# An antibody Fv against an actinomycete thioredoxin

The starting design is an antibody Fv that sits across a thioredoxin from Actinomycetes, with both of its chains touching the target.

Target sequence: MATQTLTQQNFDEVITGNDVVLVDFWASWCGPCRSFAPTFEASSEKHTDVVHGKVDTEAEQGLAAAANIRSIPTIMAFREGVLVFAQPGALPPAALEDLVTQVKGLDMDEVRKQIAEQASAAE

Starting design: VH: EVQLLESGGGLVQPGGSLRLSCAASGFTISEDDTSWVRQAPGKGLEWVSAIYVFRGRTYYADSVKGRFTISRDNSKNTLYLQMNSLRAEDTAVYYCAKDPDNNDYYAFWGQGTLVTVSS VL: DIVMTQSPDSLAVSLGERATINCKSSQSLYPVINLFKNLAWYQQKPGQPPKLLIYWAYYQESGVPDRFSGSGSGTDFTLTISSLQAEDVAVYYCQQSDESRDTFGQGTKVEIK

A model of the two together, with the target as the first chain:
Amino acid sequence: MATQTLTQQNFDEVITGNDVVLVDFWASWCGPCRSFAPTFEASSEKHTDVVHGKVDTEAEQGLAAAANIRSIPTIMAFREGVLVFAQPGALPPAALEDLVTQVKGLDMDEVRKQIAEQASAAE
Amino acid sequence: EVQLLESGGGLVQPGGSLRLSCAASGFTISEDDTSWVRQAPGKGLEWVSAIYVFRGRTYYADSVKGRFTISRDNSKNTLYLQMNSLRAEDTAVYYCAKDPDNNDYYAFWGQGTLVTVSS
Amino acid sequence: DIVMTQSPDSLAVSLGERATINCKSSQSLYPVINLFKNLAWYQQKPGQPPKLLIYWAYYQESGVPDRFSGSGSGTDFTLTISSLQAEDVAVYYCQQSDESRDTFGQGTKVEIK
Repeated sequence: MATQTLTQQNFDEVITGNDVVLVDFWASWCGPCRSFAPTFEASSEKHTDVVHGKVDTEAEQGLAAAANIRSIPTIMAFREGVLVFAQPGALPPAALEDLVTQVKGLDMDEVRKQIAEQASAAE
Repeated sequence: EVQLLESGGGLVQPGGSLRLSCAASGFTISEDDTSWVRQAPGKGLEWVSAIYVFRGRTYYADSVKGRFTISRDNSKNTLYLQMNSLRAEDTAVYYCAKDPDNNDYYAFWGQGTLVTVSS
Repeated sequence: DIVMTQSPDSLAVSLGERATINCKSSQSLYPVINLFKNLAWYQQKPGQPPKLLIYWAYYQESGVPDRFSGSGSGTDFTLTISSLQAEDVAVYYCQQSDESRDTFGQGTKVEIK
């Protein structure tokens, strides 16, 4: 399954409509972004049950700002519509595989509990 | 192969200025994030500043903000650190560093250039 | 800023023995997935620049010997050298990378006993 272009118009729908979504925030002038693209594409062909979305930060400046993107590439992962991973930097293939495995293996009741506890502490 | 070469260090009086250079080869400086990290004699590492390719954003440690300016010259493939209002505590070896993945983990380092701030 | 505190400040270990270096952050390093913590380990020998050993708390940089491993979660992280070699005598630093601001631990000197 090939990668899917995400825009401000479809981002929320894709994130909430799928169990696991990985997002690569990129730009064509970014060296590590170009080097990472084959790894992300290969993952999309292997993990057909995982949506692999790409956000072109030049075309989607509003979405990049809303996602608080400070560096590219940035890789995000969503499980059941919940952001569970956000890191700057290209991933080597083994790390991307581990990310998929970890996201699929999450206990989302425990994740939602942890997020609620974190929000209470920040108050 | 990726190489980073710092220059421009030396002895300077407090309140003075220096401009450090980091000549890059083996990669295009406008396409990758780069940083300055310093080490005072006998002390640990201290991150100083970074310039990101994303929007050309610059970041500074609180200890240098307002005094130091990171920049680059893409035509020379060179990173700079303009250091103003220097203090004795700025005495250090200054390294430029690069991460090939833009994840702020520095796989490539120059050999460093010594800045000494002393009367 | 997040403060990174290493322990011990220095460590003497016999050749072939296990060396353990701890790093504690002043704040938990998010996001939720434990595997991908914003923490790295560096080795620095006298007169040389630092060398990246471990990134994302657990992953070995290319060319790093298998005896180096990282572990930890939340605020507490560990670098382990499973069988100390003579060439491993160095100062070791942990580093967090979060919100575009990096901080290093104060360093741990590893020596042969």

Numbering runs sequentially along each chain. Binder residues are marked heavy or light, and all others belong to the target. Every structure and every change in binding described here is computed, and none is measured.

The heavy chain covers the loop around W29 to P32 and the stretch from I69 to I72. The light chain lies over the strand from V84 to Q87 and the helix bearing A95 and L99. Each mutant is built on the template, meaning the best design so far, and compared with it.

## The light-chain rim and the heavy-chain loops

Light Q60, in CDR-L2, has no lasting contact with the target. What does light Q60R do?

Prediction: Affinity is expected to stay about the same, and the template stands. The arginine finds no partner either, so its charge probably counts for little.

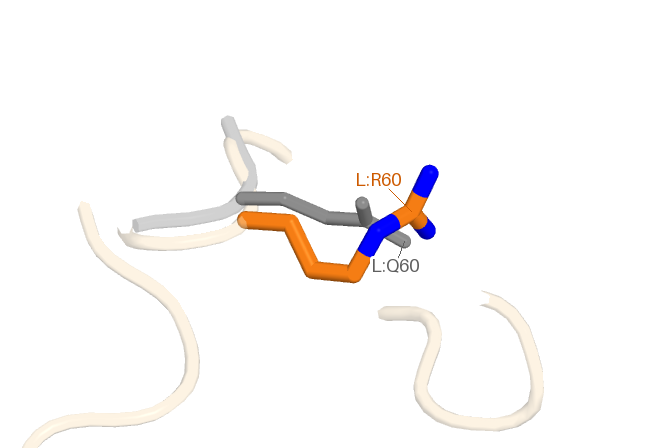
Light Q60R, with no target residue near enough to draw; close-ups show old side chains in gray, new ones in orange and target residues in blue. In every panel, a dashed line is a polar contact in that particular model; the text goes by what most predictions agree on, which may be fewer bonds.

In CDR-H2, heavy F54 nestles among T57, I69, R70, S71 and I72, heavy R57 hydrogen-bonds to the I69 backbone, and heavy Y59 grazes R70. How does heavy F54G/R57N/Y59K fare?

Prediction: It underperforms in silico and is dropped. The glycine only brushes W29, the asparagine only brushes R70, and the lysine reaches nothing. Emptying the space the ring filled is a plausible cost, though the lost hydrogen bond may contribute.

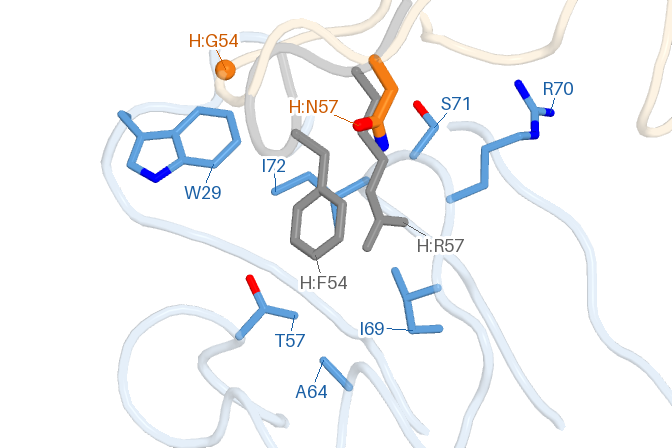
Heavy F54G/R57N, with the target's W29, T57 and I69 to I72.

Heavy D32, in CDR-H1, rests against P32. What follows from heavy D32Y?

Prediction: This edit is expected to enhance affinity greatly, and the mutant becomes the template. The tyrosine covers both G31 and P32, and heavy N102 gains a backbone hydrogen bond to G89, although light N38 loses its bond to Q87. Glycine and proline offer a flat surface with no charge to pair with, which likely suits a ring better than a carboxylate.

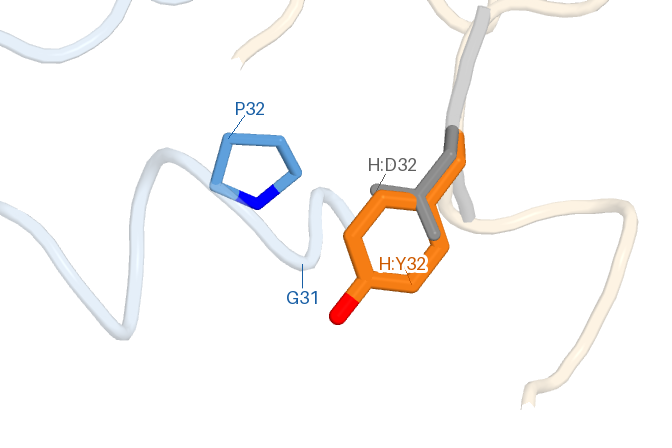
Heavy D32Y, with the target's G31 and P32.

Heavy E31 bonds backbone to backbone with G31 and forms a salt bridge with R34. Heavy R55 now engages the T57 backbone and the charge of E58, while heavy P100 skims P32. What about heavy E31Q/R55W/P100E?

Prediction: The combination is expected to reduce affinity and is set aside. The glutamine keeps the backbone bond but offers R34 only a neutral hydrogen bond. The tryptophan leans on Q61, and the glutamate still just skims P32. Weaker pairing with R34 could be responsible, as could the added bulk or the lost proline.

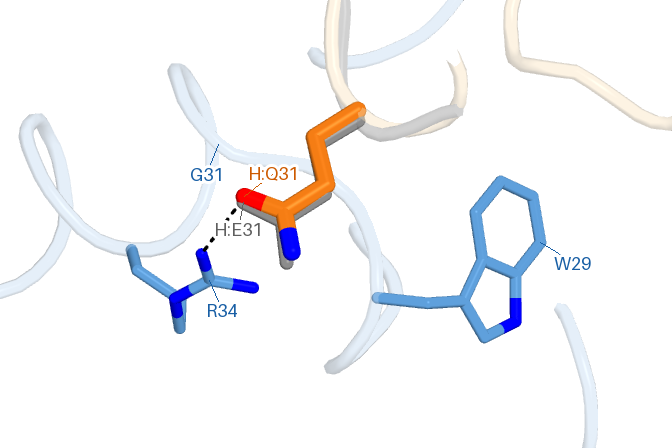
Heavy E31Q, with the target's W29, G31 and R34.

## Heavy CDR2 and the first loop of each chain

Heavy F54 fills its pocket, heavy R55 holds T57 and E58, and light V32 touches V111. Where does heavy F54Y/R55G with light V32G land?

Prediction: It scores about level with the template, which is kept. The tyrosine reproduces the phenylalanine's contacts, while the glycines give up those of the old side chains. This suggests that the E58 salt bridge and the V111 contact are dispensable.

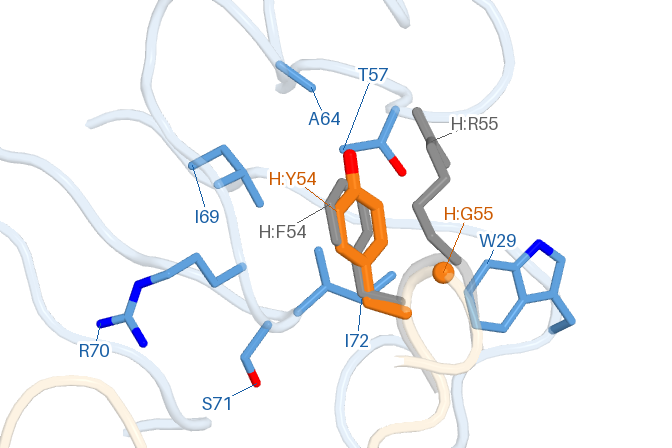
Heavy F54Y/R55G, with the target's W29, T57 and I69 to I72.

Heavy Y32 covers G31 and P32. Heavy N102, in CDR-H3, touches P32 and bonds to the backbones of I72 and G89, and light L35 meets F85, L99 and Q102. What comes of heavy Y32N/N102S with light L35Y?

Prediction: The mutant scores far below the template and is discarded. The serine preserves both hydrogen bonds but leaves P32, which the new asparagine hardly reaches. The light-chain tyrosine retains only Q102. Uncovering P32 is a likely cause, alongside the lost nonpolar contact with F85 and L99.

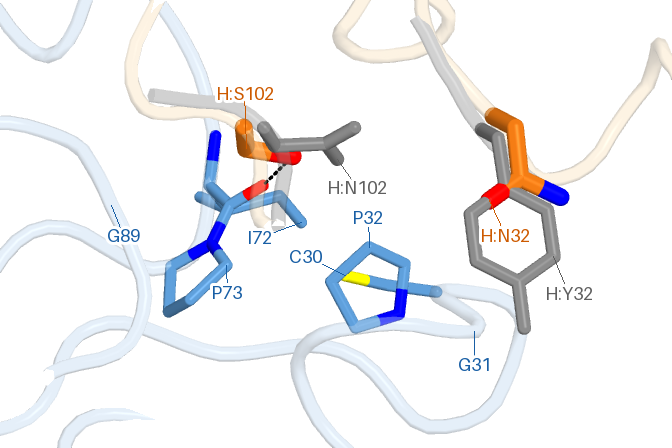
Heavy Y32N/N102S, with the target's G31, P32, I72 and G89.

Heavy Y32 lies over G31 and P32, and heavy R57 bonds to I69. Light I33 touches V84 and L106 and makes a backbone bond with V84. How does heavy Y32W/R57E with light I33V compare?

Prediction: These edits are predicted to be damaging and are not kept. The tryptophan still covers G31 and P32, but the glutamate loses the target, and the valine keeps only its packing against V84. Glutamate cannot donate a hydrogen bond to a backbone carbonyl as arginine can, which may explain part of the loss.

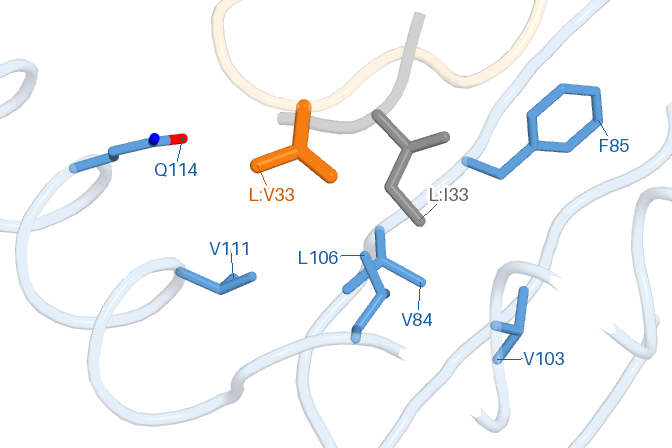
Light I33V, with the target's V84, F85 and L106.

Light Y30 makes no lasting contact, light V32 touches V111, and light S100 grazes R70. What is the effect of light Y30P/V32P/S100G?

Prediction: The changes are predicted to be tolerated, and the template stays. The proline at light position 32 settles against V84, while the other new residues stay clear of the target. These positions seem to ask little of their side chains.

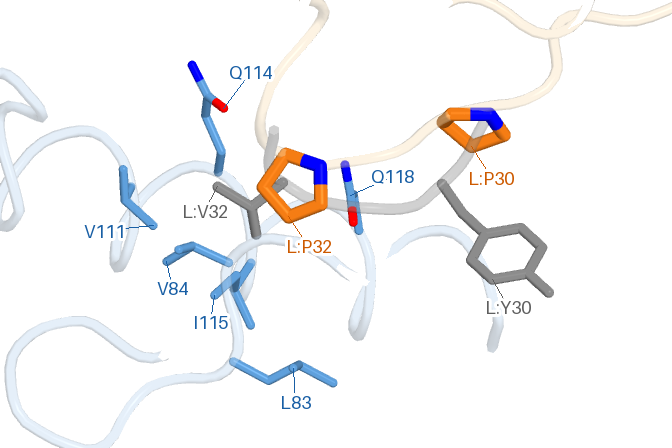
Light Y30P/V32P, with the target's V84, V111 and Q118.

## The W29 surface and the R70 side

Heavy V53 lies against W29 and C30, heavy F54 sits between T57 and the I69 to I72 stretch, and heavy D104 brushes P88. What happens with heavy V53A/F54Y/D104G?

Prediction: The mutant outperforms in silico and becomes the template, carrying all three edits forward. The alanine keeps W29, the tyrosine adds W29 while releasing S71, and the glycine makes no contact. Heavy E31 closes onto W29 and G31, and heavy D33 regains a hydrogen bond to S71. A smaller neighbour may let the ring settle toward W29, but no edit can take sole credit, and heavy F54Y brought no gain in its earlier combination.

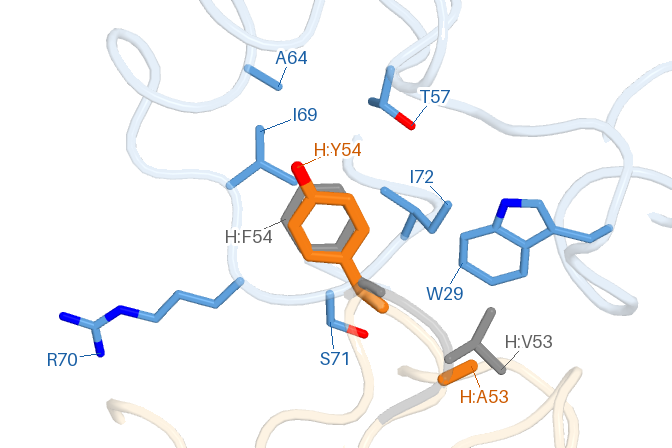
Heavy V53A/F54Y, with the target's W29, T57 and I69 to I72.

Light P31 skims Q118, light Y58 has no steady partner, and light E99 forms a salt bridge with R70. How does light P31L/Y58K/E99N turn out?

Prediction: Little change in affinity is expected, so the template is retained. The leucine reaches A86, the lysine grazes D98, and the asparagine only brushes R70. The salt bridge may be worth little, or the new contacts may offset its loss.

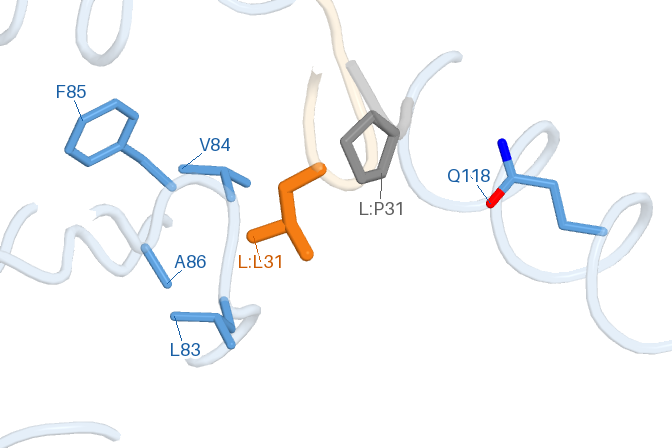
Light P31L, with the target's L83 to A86 and Q118.

Heavy D101 rests on A90, with a hydrogen bond between their backbones. Heavy Y59 grazes R70, and light Y55, in the framework, grazes P92. What of heavy Y59H/D101V with light Y55N?

Prediction: The mutant scores alongside the template and does not replace it. The valine keeps both interactions with A90, and the two marginal contacts vanish. A bond between backbones needs no particular side chain, which probably explains the tolerance.

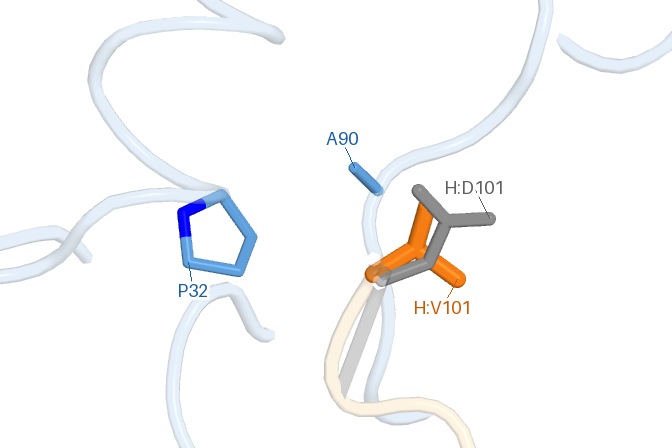
Heavy D101V, with the target's P32 and A90.

Heavy D33 hydrogen-bonds to S71, heavy Y54 spans W29, T57, I69, R70 and I72, and light S100 skims R70. What results from heavy D33S/Y54I with light S100Q?

Prediction: The set is expected to reduce affinity sharply and is dropped. The serine misses S71, and the isoleucine holds only W29 and I72. The glutamine does lie against R70, but heavy Y52 loses R70 and heavy R57 loses I69. A branched side chain probably cannot span this pocket as a ring does, and the missing S71 bond may add to the cost.

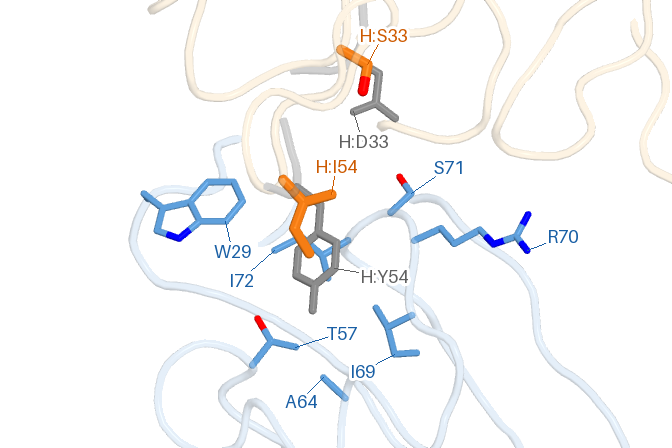
Heavy D33S/Y54I, with the target's W29, T57 and I69 to I72.

Heavy Y52 lies along R70 and S71. What does heavy Y52D do beside that arginine?

Prediction: This single edit is predicted to be damaging, and the template stands. The aspartate scarcely reaches R70 and forms no salt bridge. Heavy D33 and heavy R57 lose their hydrogen bonds, and the latter ends up near the like charge of R70. The ring appears to support the polar contacts around it.

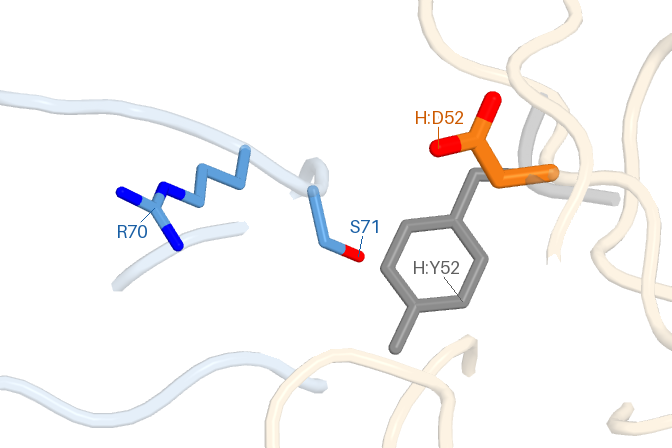
Heavy Y52D, with the target's R70 and S71.

## Light CDR1 and the neighbouring heavy loops

Light F36 sits in a nonpolar patch formed by F85, L91, A95 and L99. How does light F36L perform?

Prediction: The edit is predicted to be tolerated, though it is not adopted. The leucine keeps only F85, and the contacts do not explain why giving up the rest costs so little.

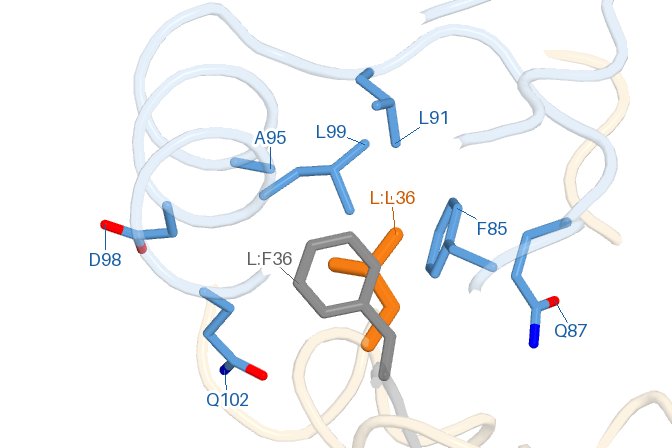
Light F36L, with the target's F85, L91, A95 and L99.

Heavy N103 skims P88 and G89, light I33 touches V84, and light E99 pairs with R70. Where does heavy N103G with light I33K/E99N fall?

Prediction: It performs much like the template in silico, and the template remains. The glycine still skims the same residues, the lysine grazes Q114, and the asparagine makes a backbone hydrogen bond with R70. New light-chain contacts with Q87, P92 and A94 may compensate for the losses. Again, the R70 salt bridge looks optional.

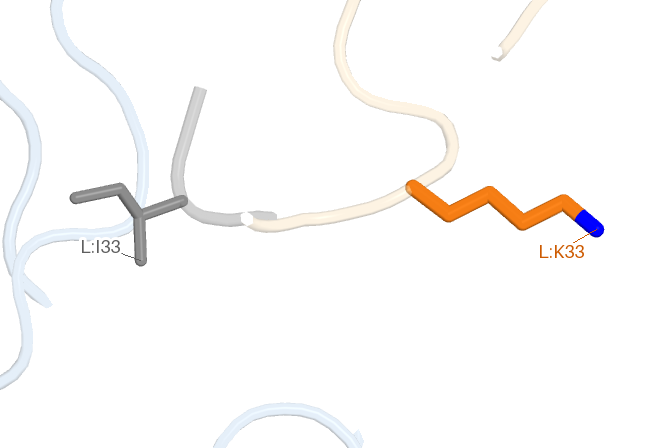
Light I33K, with the old binder laid onto the new pose and no target residue near enough to draw.

Heavy Y32 covers G31 and P32, light N34 has no lasting contact, and light L35 touches L99 and Q102. What follows from heavy Y32K with light N34D/L35G?

Prediction: The mutant underperforms by a wide margin in silico and is discarded. The lysine keeps P32 but leaves G31, and the glycine loses the helix, although the aspartate makes a backbone hydrogen bond with Q102. The bonds from heavy E31 to G31 and heavy R57 to I69 also go. Losing the ring is a likely cause, but losing the leucine may matter too.

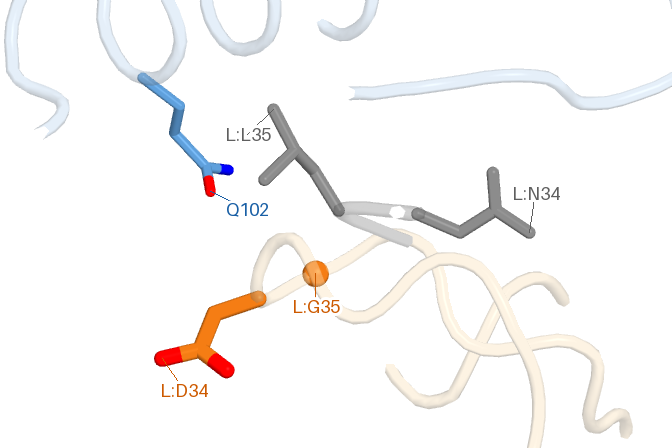
Light N34D/L35G, with the target's Q102 and the old binder laid onto the new pose.

## The interface as a whole

The best design is the starting Fv with heavy D32Y/V53A/F54Y/D104G. It scores far above the start, and its interface is predicted with confidence.

Final design: VH: EVQLLESGGGLVQPGGSLRLSCAASGFTISEYDTSWVRQAPGKGLEWVSAIYAYRGRTYYADSVKGRFTISRDNSKNTLYLQMNSLRAEDTAVYYCAKDPDNNGYYAFWGQGTLVTVSS VL: DIVMTQSPDSLAVSLGERATINCKSSQSLYPVINLFKNLAWYQQKPGQPPKLLIYWAYYQESGVPDRFSGSGSGTDFTLTISSLQAEDVAVYYCQQSDESRDTFGQGTKVEIK

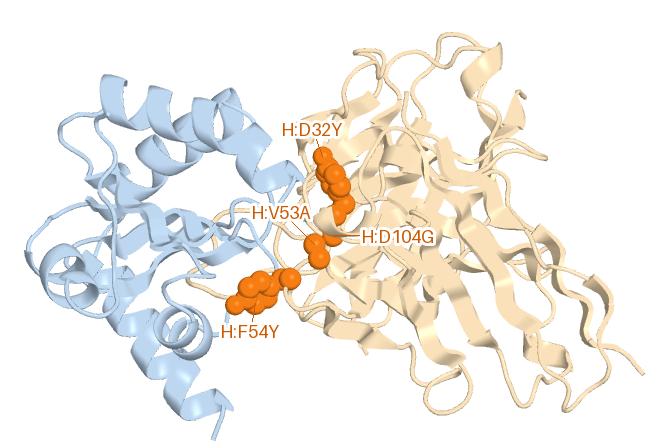
The final complex, with the target in pale blue, the binder in pale orange and the side chains that differ from the start as orange spheres.

The predictions favor aromatic rings on the heavy chain. The clearest cases are tyrosine at heavy 32, over G31 and P32, and at heavy 52, along R70 and S71. Heavy 54 suits tyrosine or phenylalanine, with tyrosine best alongside alanine at heavy 53 and glycine at heavy 104.

Around those rings, they favor keeping heavy E31 for R34, heavy D33 for S71, heavy R57 for the I69 backbone, heavy N102 for P32 and light L35 for L99. This evidence is weaker, because each was changed only together with other residues. Heavy D101, light F36, light E99 and much of the light-chain rim accept substitutions with little predicted effect.

What the predictions argue against is replacing the heavy-chain rings with small, branched or charged side chains, even where a neighbouring target charge seems to invite a salt bridge.